User: The site on this target, a Copia-like retrotransposable element protein, mixes oily side chains, charged groups and polar backbone. How can a binder cover it while compensating for the water those polar groups give up?

The target sequence is: MPHSKTEVILTGIDNWDDWQKFVASLIDIDIWEAIKPTNRTQVLLRKPRRPQVSDFNANAQTEVNLSASQVNAFRLARDNWKDSSKEYEQQKTNLVKAKSVIICHVDERLGRYLDQDHDLPAGLTVYL

The starting minibinder is: SALERELSERVERGETVRVPVRPADADPDDDDGVRTAVVELDSSSGRALLVYRWYLDELNIIAIGVVDSVEEAADVIESLR

Computed backbone of the complex, before any changes:
């Protein structure tokens, strides 16, 4: 029984459909859907802001300056921030994995575009 | 749109197009929102290949995809701004 995996290296539009099916099987589905060009990025988490004591009393520098109810609210917000941070870090790990899968399965020409922040050649600039 | 027409004209000339995508009011110190789009167009199928990137917080997100028309390619590029 043949056991070989048929890897697909993206070379262009002609083999996009085959490549997409291959790569999509290797990437977390939520990440793959979020990075498609026809989808917005609203499903990607932003880095959660760590709560500050000053959020609960503008003049407070430490918990000592908070009332008992303010301390409780601050600690709840911090616990929620810890949970949100864990989700964000998992997403980051999944994004790094997806990037690695994509970069490893494109041909050299396309790989240069994915690795580059080089500007367009002089005289070929589109502004809107 | 102006972008759609530019892309269509370059396809007629057989060109591969790179579109720098930066909002006009972008803060040079703001890493979010700076994107680069590369469009490869195929007149026989009408499809376009996009390679684009943006920064989200400390992440450099890189994406690649195929859309069904030049109009759709222009819409995606506009949405990245």
């Amino acid at each position: 029984m043949p056991h070989s995996k048929t890897e697909v290296i993206l070379t262009g539009i002609d083999n996009w459909d085959d490549w997409q099916k291959f790569v999509a099987s290797l990437i977390d589905i939520d990440i793959w859907e979020a990075i498609k060009p026809t989808n917005r990025t609203q499903v990607l988490l932003r880095k959660p802001r760590r709560p500050q004591v000053s959020d609960f009393n503008a003049n407070a520098q430490t918990e000592v300056n908070l009332s008992a109810s303010q301390v409780n609210a601050f600690r709840l917000a911090r616990d929620n921030w810890k949970d949100s941070s864990k989700e964000y870090e998992q997403q980051k790990t999944n994004l790094v994995k997806a990037k690695s899968v994509i970069i490893c399965h494109v041909d050299e020409r396309l790989g240069r575009y994915l690795d580059q922040d080089h500007d367009l050649p002089a005289g070929l600039t589109v502004y809107l | 749109s102006a972008l759609e027409r530019e892309l269509s004209e370059r396809v007629e000339r057989g060109e591969t197009v790179r579109v720098p995508v930066r909002p006009a009011d972008a803060d040079p110190d703001d890493d979010d929102g700076v994107r680069t789009a590369v469009v490869e167009l195929d007149s026989s199928s009408g499809r376009a290949l996009l390679v684009y990137r943006w920064y989200l917080d400390e992440l450099n997100i890189i994406a690649i995809g195929v859309v069904d028309s030049v109009e759709e390619a222009a819409d995606v590029i506009e949405s990245l701004r």

Model: In general, by matching nonpolar surfaces and giving buried polar groups partners. Every structure here is modeled, so each effect on binding is a prediction, not a measurement.

User: Each candidate alters the working design, meaning the best binder so far. P20R replaces a first-strand proline that only grazes target V126. Does it make a better or a worse binder?

Model: A better one, by prediction, and it becomes the working design. R20 rests against target Y127 and forms backbone hydrogen bonds with target V126 and L128, while binder R18 and R22 extend the pairing. Two salt bridges elsewhere disappear. Proline lacks a backbone NH, so replacing it probably lets the strands pair.

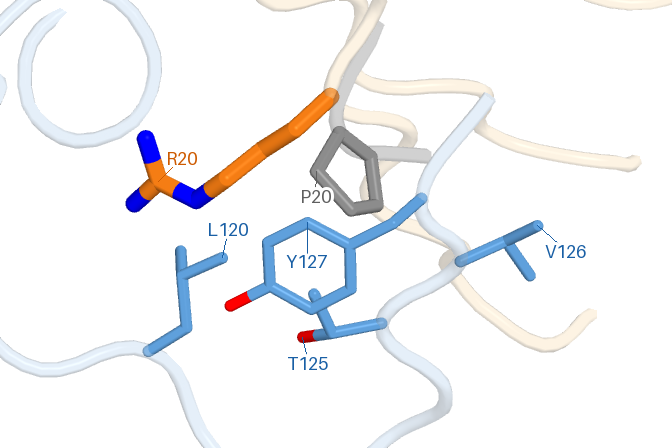
P20R near target L120, T125, V126 and Y127, with the old side chain gray, the new one orange and target residues blue. Each close-up shows one of several predicted models, with close polar atoms joined by dashes; some don't hold up in repeat predictions, and the text doesn't count them.

User: Binder L49, in the third strand, contacts target I13 and L110. Binder L50 and E78 skim target P37 and L128 respectively, and binder E72 has no stable partner. Would L49I+L50H+E72K+E78Y hurt the grip?

Model: Yes, predicted binding weakens greatly, so it is dropped. Y78 settles against target L128, but I49 only brushes target G12, R109 and L110, H50 stays marginal and K72 remains unengaged. Looser packing at position 49 may contribute, though no substitution is isolated.

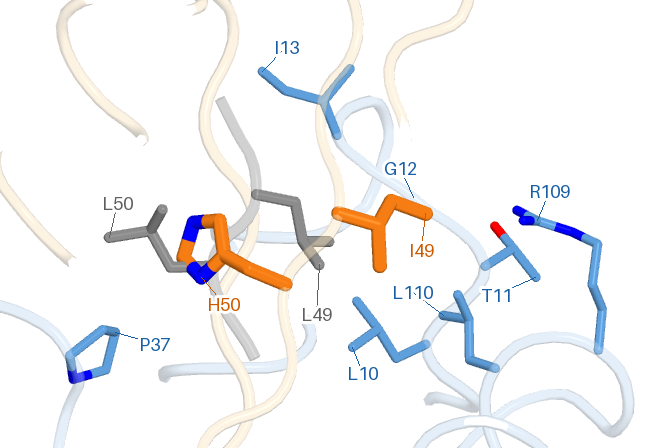
L49I+L50H near target G12, I13, P37, R109 and L110.

User: Binder I77, in the second helix, hardly reaches target L128. What's the verdict on I77V?

Model: Indifferent: no real change is predicted, and I77 stays. Valine makes the same faint contact, suggesting the extra carbon contributes little.

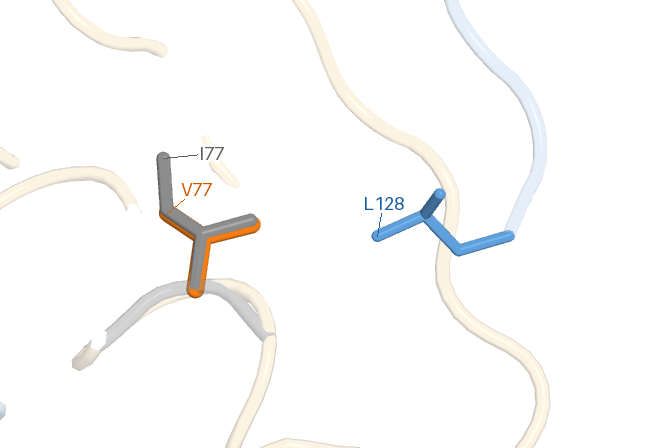
I77V beside target L128.

User: Binder T16 sits in a loop against target Y113. Is binding impaired by T16V?

Model: Not at all; predicted binding is enhanced, and V16 is kept. It meets the same tyrosine, and a methyl in place of a hydroxyl plausibly suits the ring better. Elsewhere, binder R18, W54 and S79 gain contacts with target H118, I35 and R40, respectively.

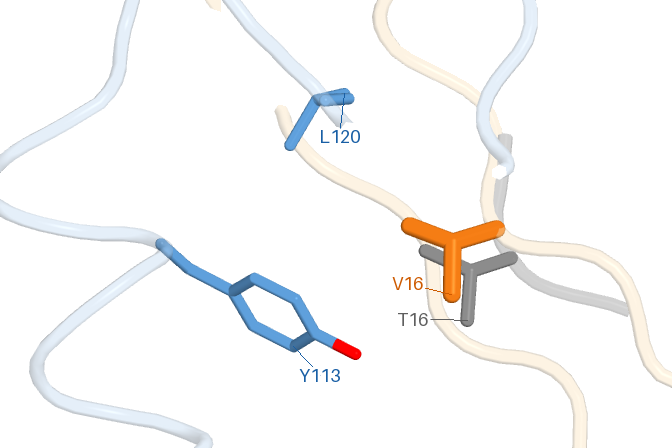
T16V with target Y113 and L120.

User: Binder R53, in the third strand, grazes target L114 and D117. Should R53K bind worse than the working design?

Model: No, it is expected to bind about the same, and is not adopted. K53 hydrogen-bonds to the backbone of target L114 and leans on target Q116, apparently without net benefit.

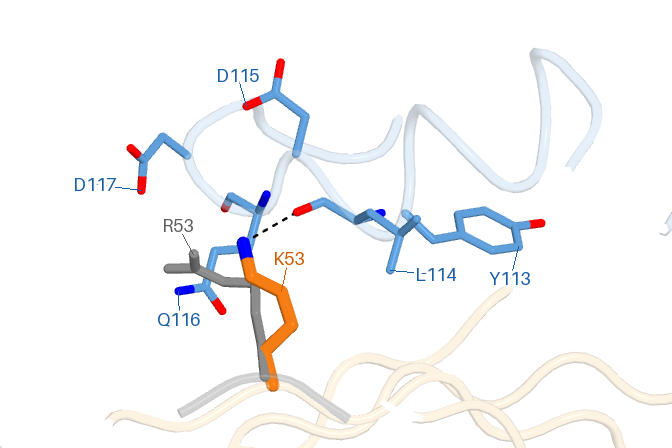
R53K beside target Y113 through D117.

User: V38T+V51L+Y52V+R53K combines that lysine with other sheet substitutions. Binder V38 contacts target Y113 and L120, binder V51 meets target Y113 and L114, and binder Y52 covers target P37. Would this candidate lose grip?

Model: No, its modeled grip tightens, and all four carry forward. L51 adds target L110 to its contacts, T38 retains only target Y113, V52 still covers target P37, and K53 meets target Q116. Leucine's longer reach may help, but the gain belongs to the group; R53K alone is neutral.

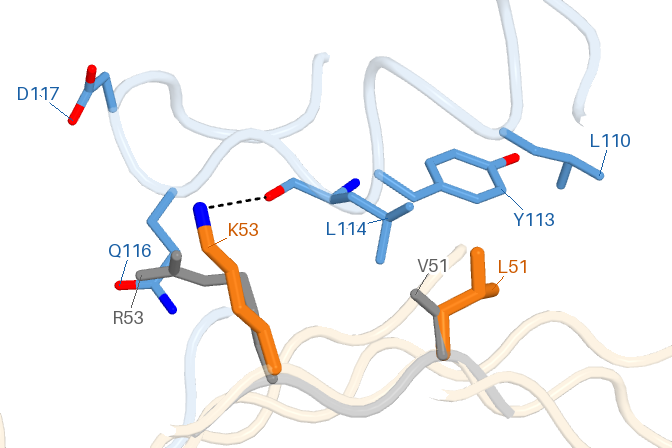
V51L+R53K with target L110, Y113, L114, Q116 and D117.

User: First-strand binder R18 hydrogen-bonds to the backbones of target Y113 and H118, touches target L120 and pairs with target L124. Is the binder better or worse with R18E?

Model: Neither; predicted binding stays comparable, so R18 remains. E18 gives up the bonds to target Y113 and H118 but gains others to target T125 and V126. It also approaches the negative charge of target D119, so gains and costs may cancel.

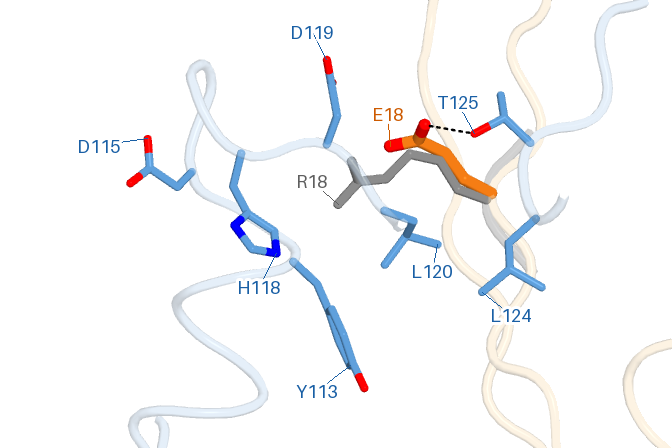
R18E among target Y113, H118, D119, L120, L124 and T125.

User: Binder A48, in the third strand, just brushes target I13. Would A48V hurt the grip?

Model: No, computed binding holds steady, and alanine stays. Valine also only brushes target I13, so its added bulk seems to go unused.

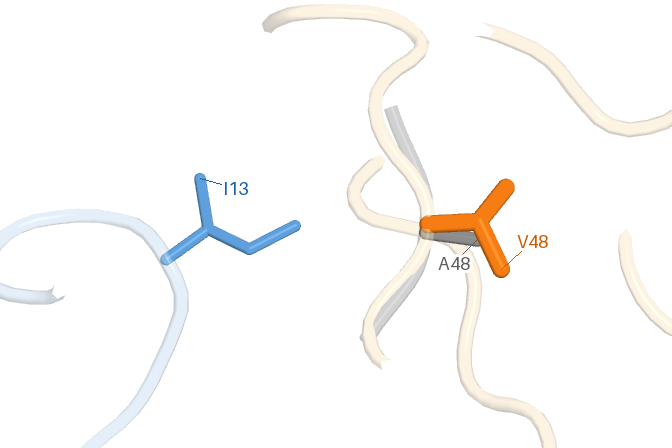
A48V next to target I13.

User: Second-strand binder E40 forms a salt bridge with target R109, and both touches and hydrogen-bonds to target Y113. What's the verdict on E40I?

Model: No real change in predicted binding, so E40 remains. Isoleucine keeps the tyrosine packing without either polar bond. Those bonds may barely repay the cost of shedding water, or new contacts by binder R18 and L49 may compensate.

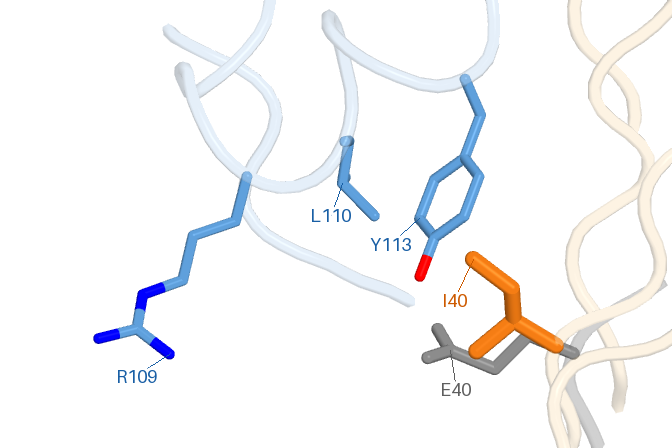
E40I with target R109, L110 and Y113.

User: Fourth-strand binder I64 nestles among target L10, W16, W19 and I102. Binder E6 contacts target L124, binder E15 grazes target A122, and binder W54 lies on target I35. Is binding impaired by E6L+E15I+W54Y+I64N?

Model: Yes, severely in the prediction, and the candidate is discarded. No reliable bound arrangement emerges, so its contacts are unknown. Putting a polar asparagine into an oily pocket is a plausible cause, though the other substitutions could share the blame.

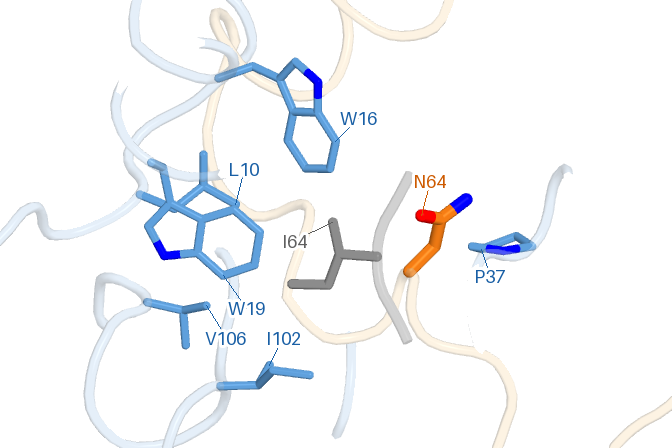
I64N overlaid on the earlier design's pose, near target L10, W16, W19 and I102.

User: L3I+V21I+I64Q+R81A also changes that pocket residue. Binder V21 rests on target L128, which binder R81 skims, while binder L3 has no lasting contact. Should it bind worse than the working design?

Model: Yes, far worse by prediction, so none is kept. Of its pocket partners, Q64 retains only target W19. I3 and I21 both meet target L128, and A81 is unengaged. Another amide at position 64 accompanying a large loss suggests the pocket needs hydrocarbon, although neither candidate isolates it.

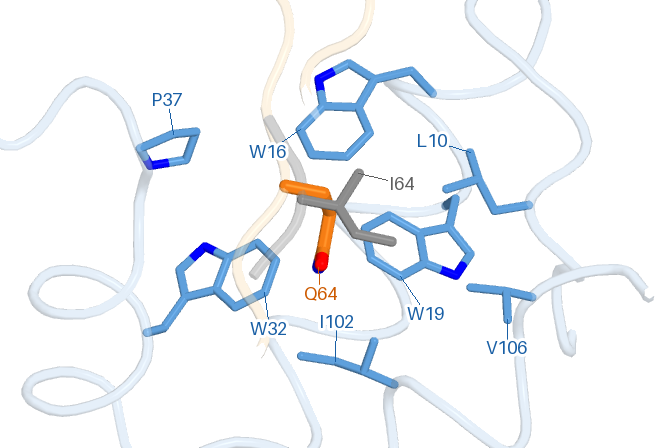
I64Q among target L10, W16, W19 and I102.

User: In the binder, L3 is away from the interface, E40 engages target R109 and Y113, A48 grazes target I13, and terminal R81 skims target L128. Would L3Y+E40D+A48S+R81N lose grip?

Model: Yes, its modeled grip loosens, and the working design stands. Y3 reaches target R112, N81 reaches target L44 and R46, and S48 loses touch. D40 keeps the salt bridge but not the hydrogen bond. Since E40I is tolerated, that bond is an unlikely explanation; packing lost by binder R18, L51 and V52 may matter more.

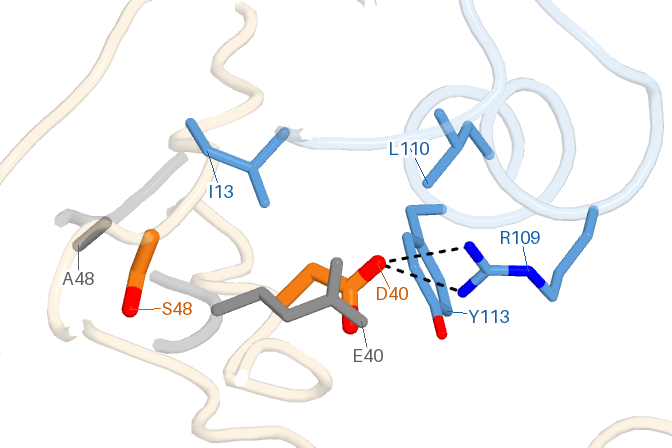
E40D+A48S with target I13, R109, L110 and Y113.

User: First-strand binder V19 lies against target V126. Does V19A make a better or a worse binder?

Model: Neither; the prediction is comparable, and V19 stays. Alanine scarcely reaches target V126, suggesting this strand depends more on backbone pairing than on that side chain.

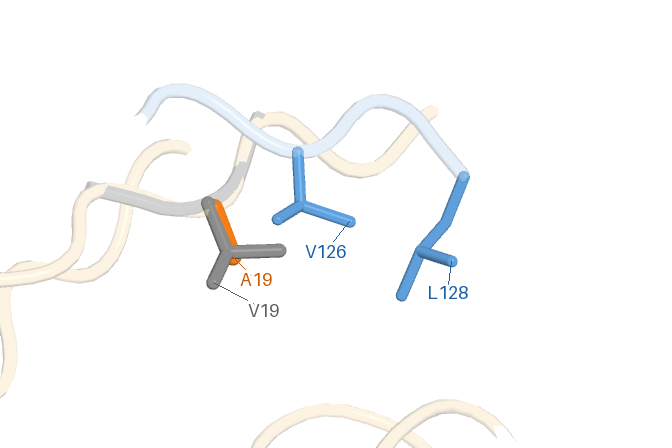
V19A beside target V126 and L128.

User: In the fourth strand, binder N60 hydrogen-bonds to target K99, and binder A63 contacts target I35 and P37. Binder T36 and D75 lack stable target partners. Would T36E+N60T+A63G+D75E hurt the grip?

Model: No, binding is expected to hold steady, and the set is not adopted. T60 and G63 keep only glancing contacts, while E36 and E75 remain unengaged. Binder I61 now meets target I35, perhaps offsetting the missing methyl.

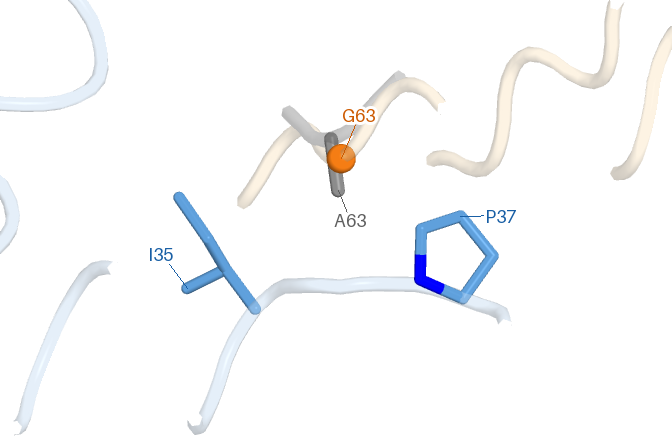
A63G with target I35 and P37.

User: Third-strand binder V52 covers target P37. Binder S45 and V67 brush target I13 and T38 respectively, and binder L3 has no regular partner. What's the verdict on L3R+S45L+V52A+V67A?

Model: Unfavorable: much weaker predicted binding, so it is rejected. The binder cannot be placed with confidence, leaving no contacts to explain the loss. Trading two strand-favoring valines for alanines might undermine the sheet, but that is conjecture.

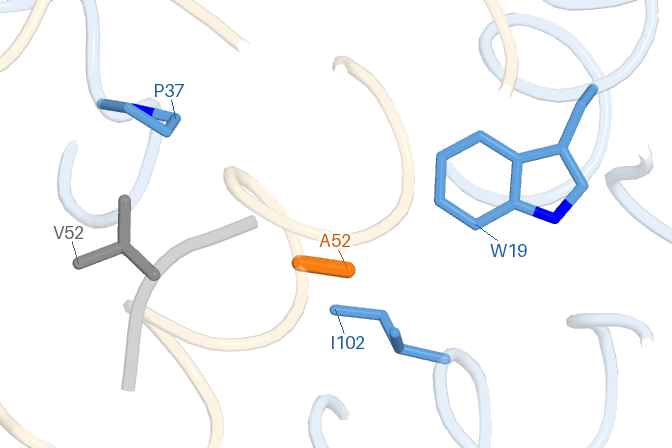
V52A overlaid on the earlier design's pose, near target W19, P37 and I102.

User: Binder R20 currently touches target T125 and pairs with the backbone of target V126. Is binding impaired by R20H?

Model: No, it is preserved in the model, and R20 stays. Histidine pairs with target V126 and L128 and rests on target Y127. This supports the idea that position 20 needs a backbone able to pair, more than it needs arginine.

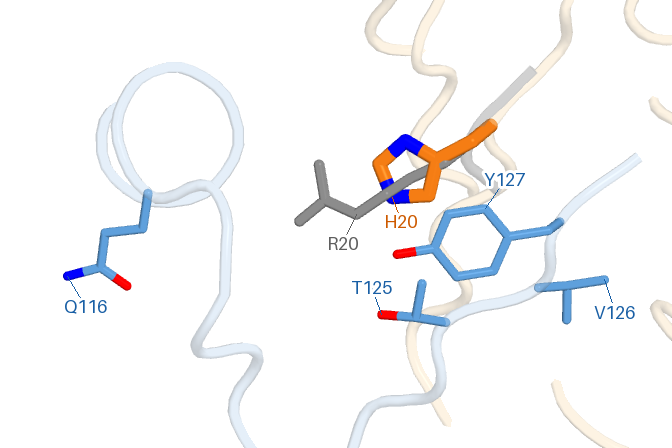
R20H near target Q116, T125, V126 and Y127.

User: Binder K53 leans on target Q116. Should K53E bind worse than the working design?

Model: No, about the same by prediction, so lysine remains. Glutamate keeps that contact and adds a hydrogen bond to it. With arginine, lysine and glutamate all comparable, charge seems unimportant here.

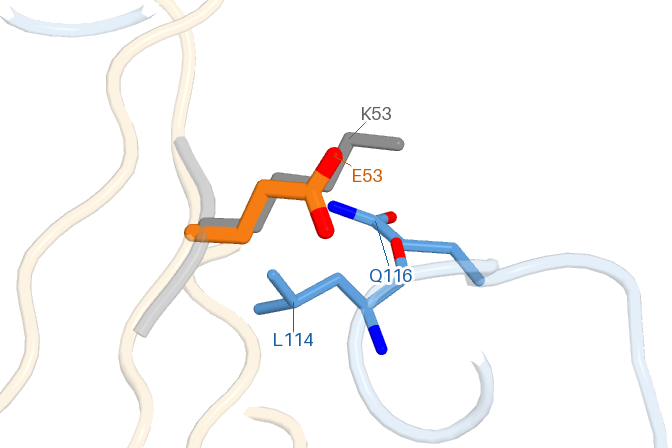
K53E with target L114 and Q116.

User: R18E+N60T+A63G+L80F revisits binder R18 by target L120, binder N60 by target K99, and binder A63 by target I35 and P37. Binder L80, in the second helix, has no persistent contact. Would this candidate lose grip?

Model: No, its predicted grip tightens, and it becomes the working design. F80 reaches target P37, which G63 now only grazes. E18 hydrogen-bonds with target L124, T125 and V126, and T60 with target K99 and Q116. The other three substitutions appear in neutral candidates, which points toward phenylalanine, perhaps using room left by glycine, but L80F is not tested alone.

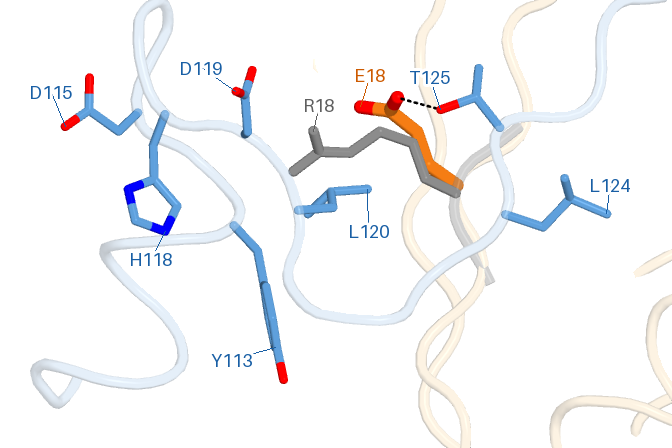
R18E near target Y113, H118, D119, L120, L124 and T125.

User: V16T+V52Y+G63A+F80L restores starting residues. Binder V16 contacts target Y113, binder V52 and F80 rest on target P37, and binder G63 skims target I35 and P37. Is the result a better or a worse binder?

Model: A worse one, by prediction, so the reversals are dropped. T16 adds hydrogen bonds to target Y113 and L124, Y52 still covers target P37, and A63 regains its packing, but L80 loses contact. The result fits the earlier benefit of V16 and a possible role for F80, without separating them.

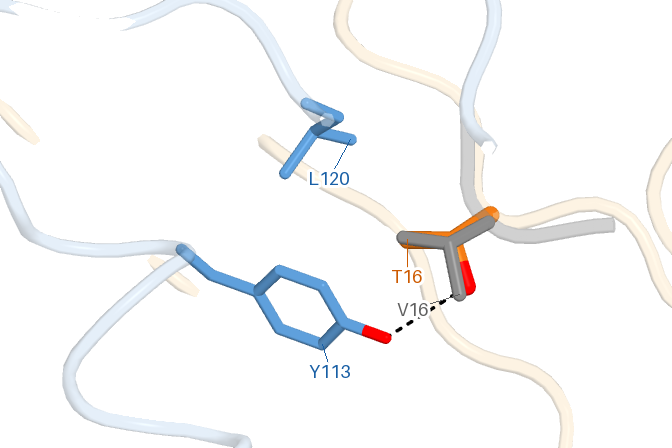
V16T beside target Y113 and L120.

User: Which design is best overall, and what does this target want?

Model: The best carries T16V+R18E+P20R+V38T+V51L+Y52V+R53K+N60T+A63G+L80F. It is predicted to bind far better than the start, with a confidently modeled interface.

Its sequence is: SALERELSERVERGEVVEVRVRPADADPDDDDGVRTATVELDSSSGRALLLVKWYLDELTIIGIGVVDSVEEAADVIESFR

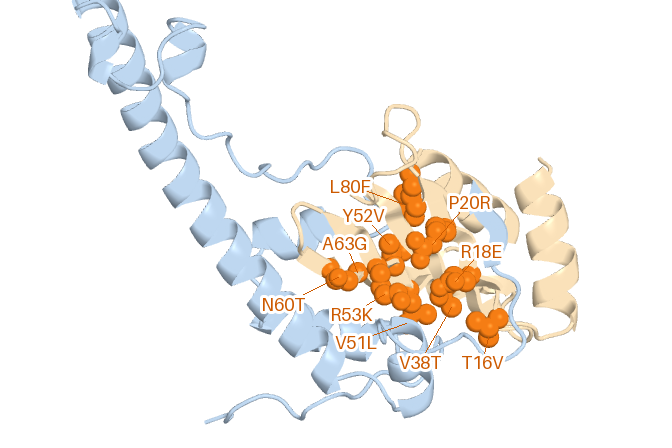
The final complex, with the target pale blue, the binder pale orange and side chains differing from the start as orange spheres.

The predictions favor a binder strand, positions 18 to 22, whose backbone pairs with target L124 through L128. They also favor nonpolar packing: binder V16 on target Y113 and, on evidence from grouped substitutions, binder I64 by target W16 and W19, binder L49 and L51 around target L110, and binder V52 and F80 on target P37. Binder D57 forms a salt bridge with target R46, and binder I62 meets target I103 and L114, though neither position is varied.

Charge looks flexible at binder positions 18, 40 and 53, and extra hydrogen bonds alone promise little. The predictions argue against proline at position 20 and, less directly, against polar amides at 64 or trimming the sheet's valines at 52 and 67.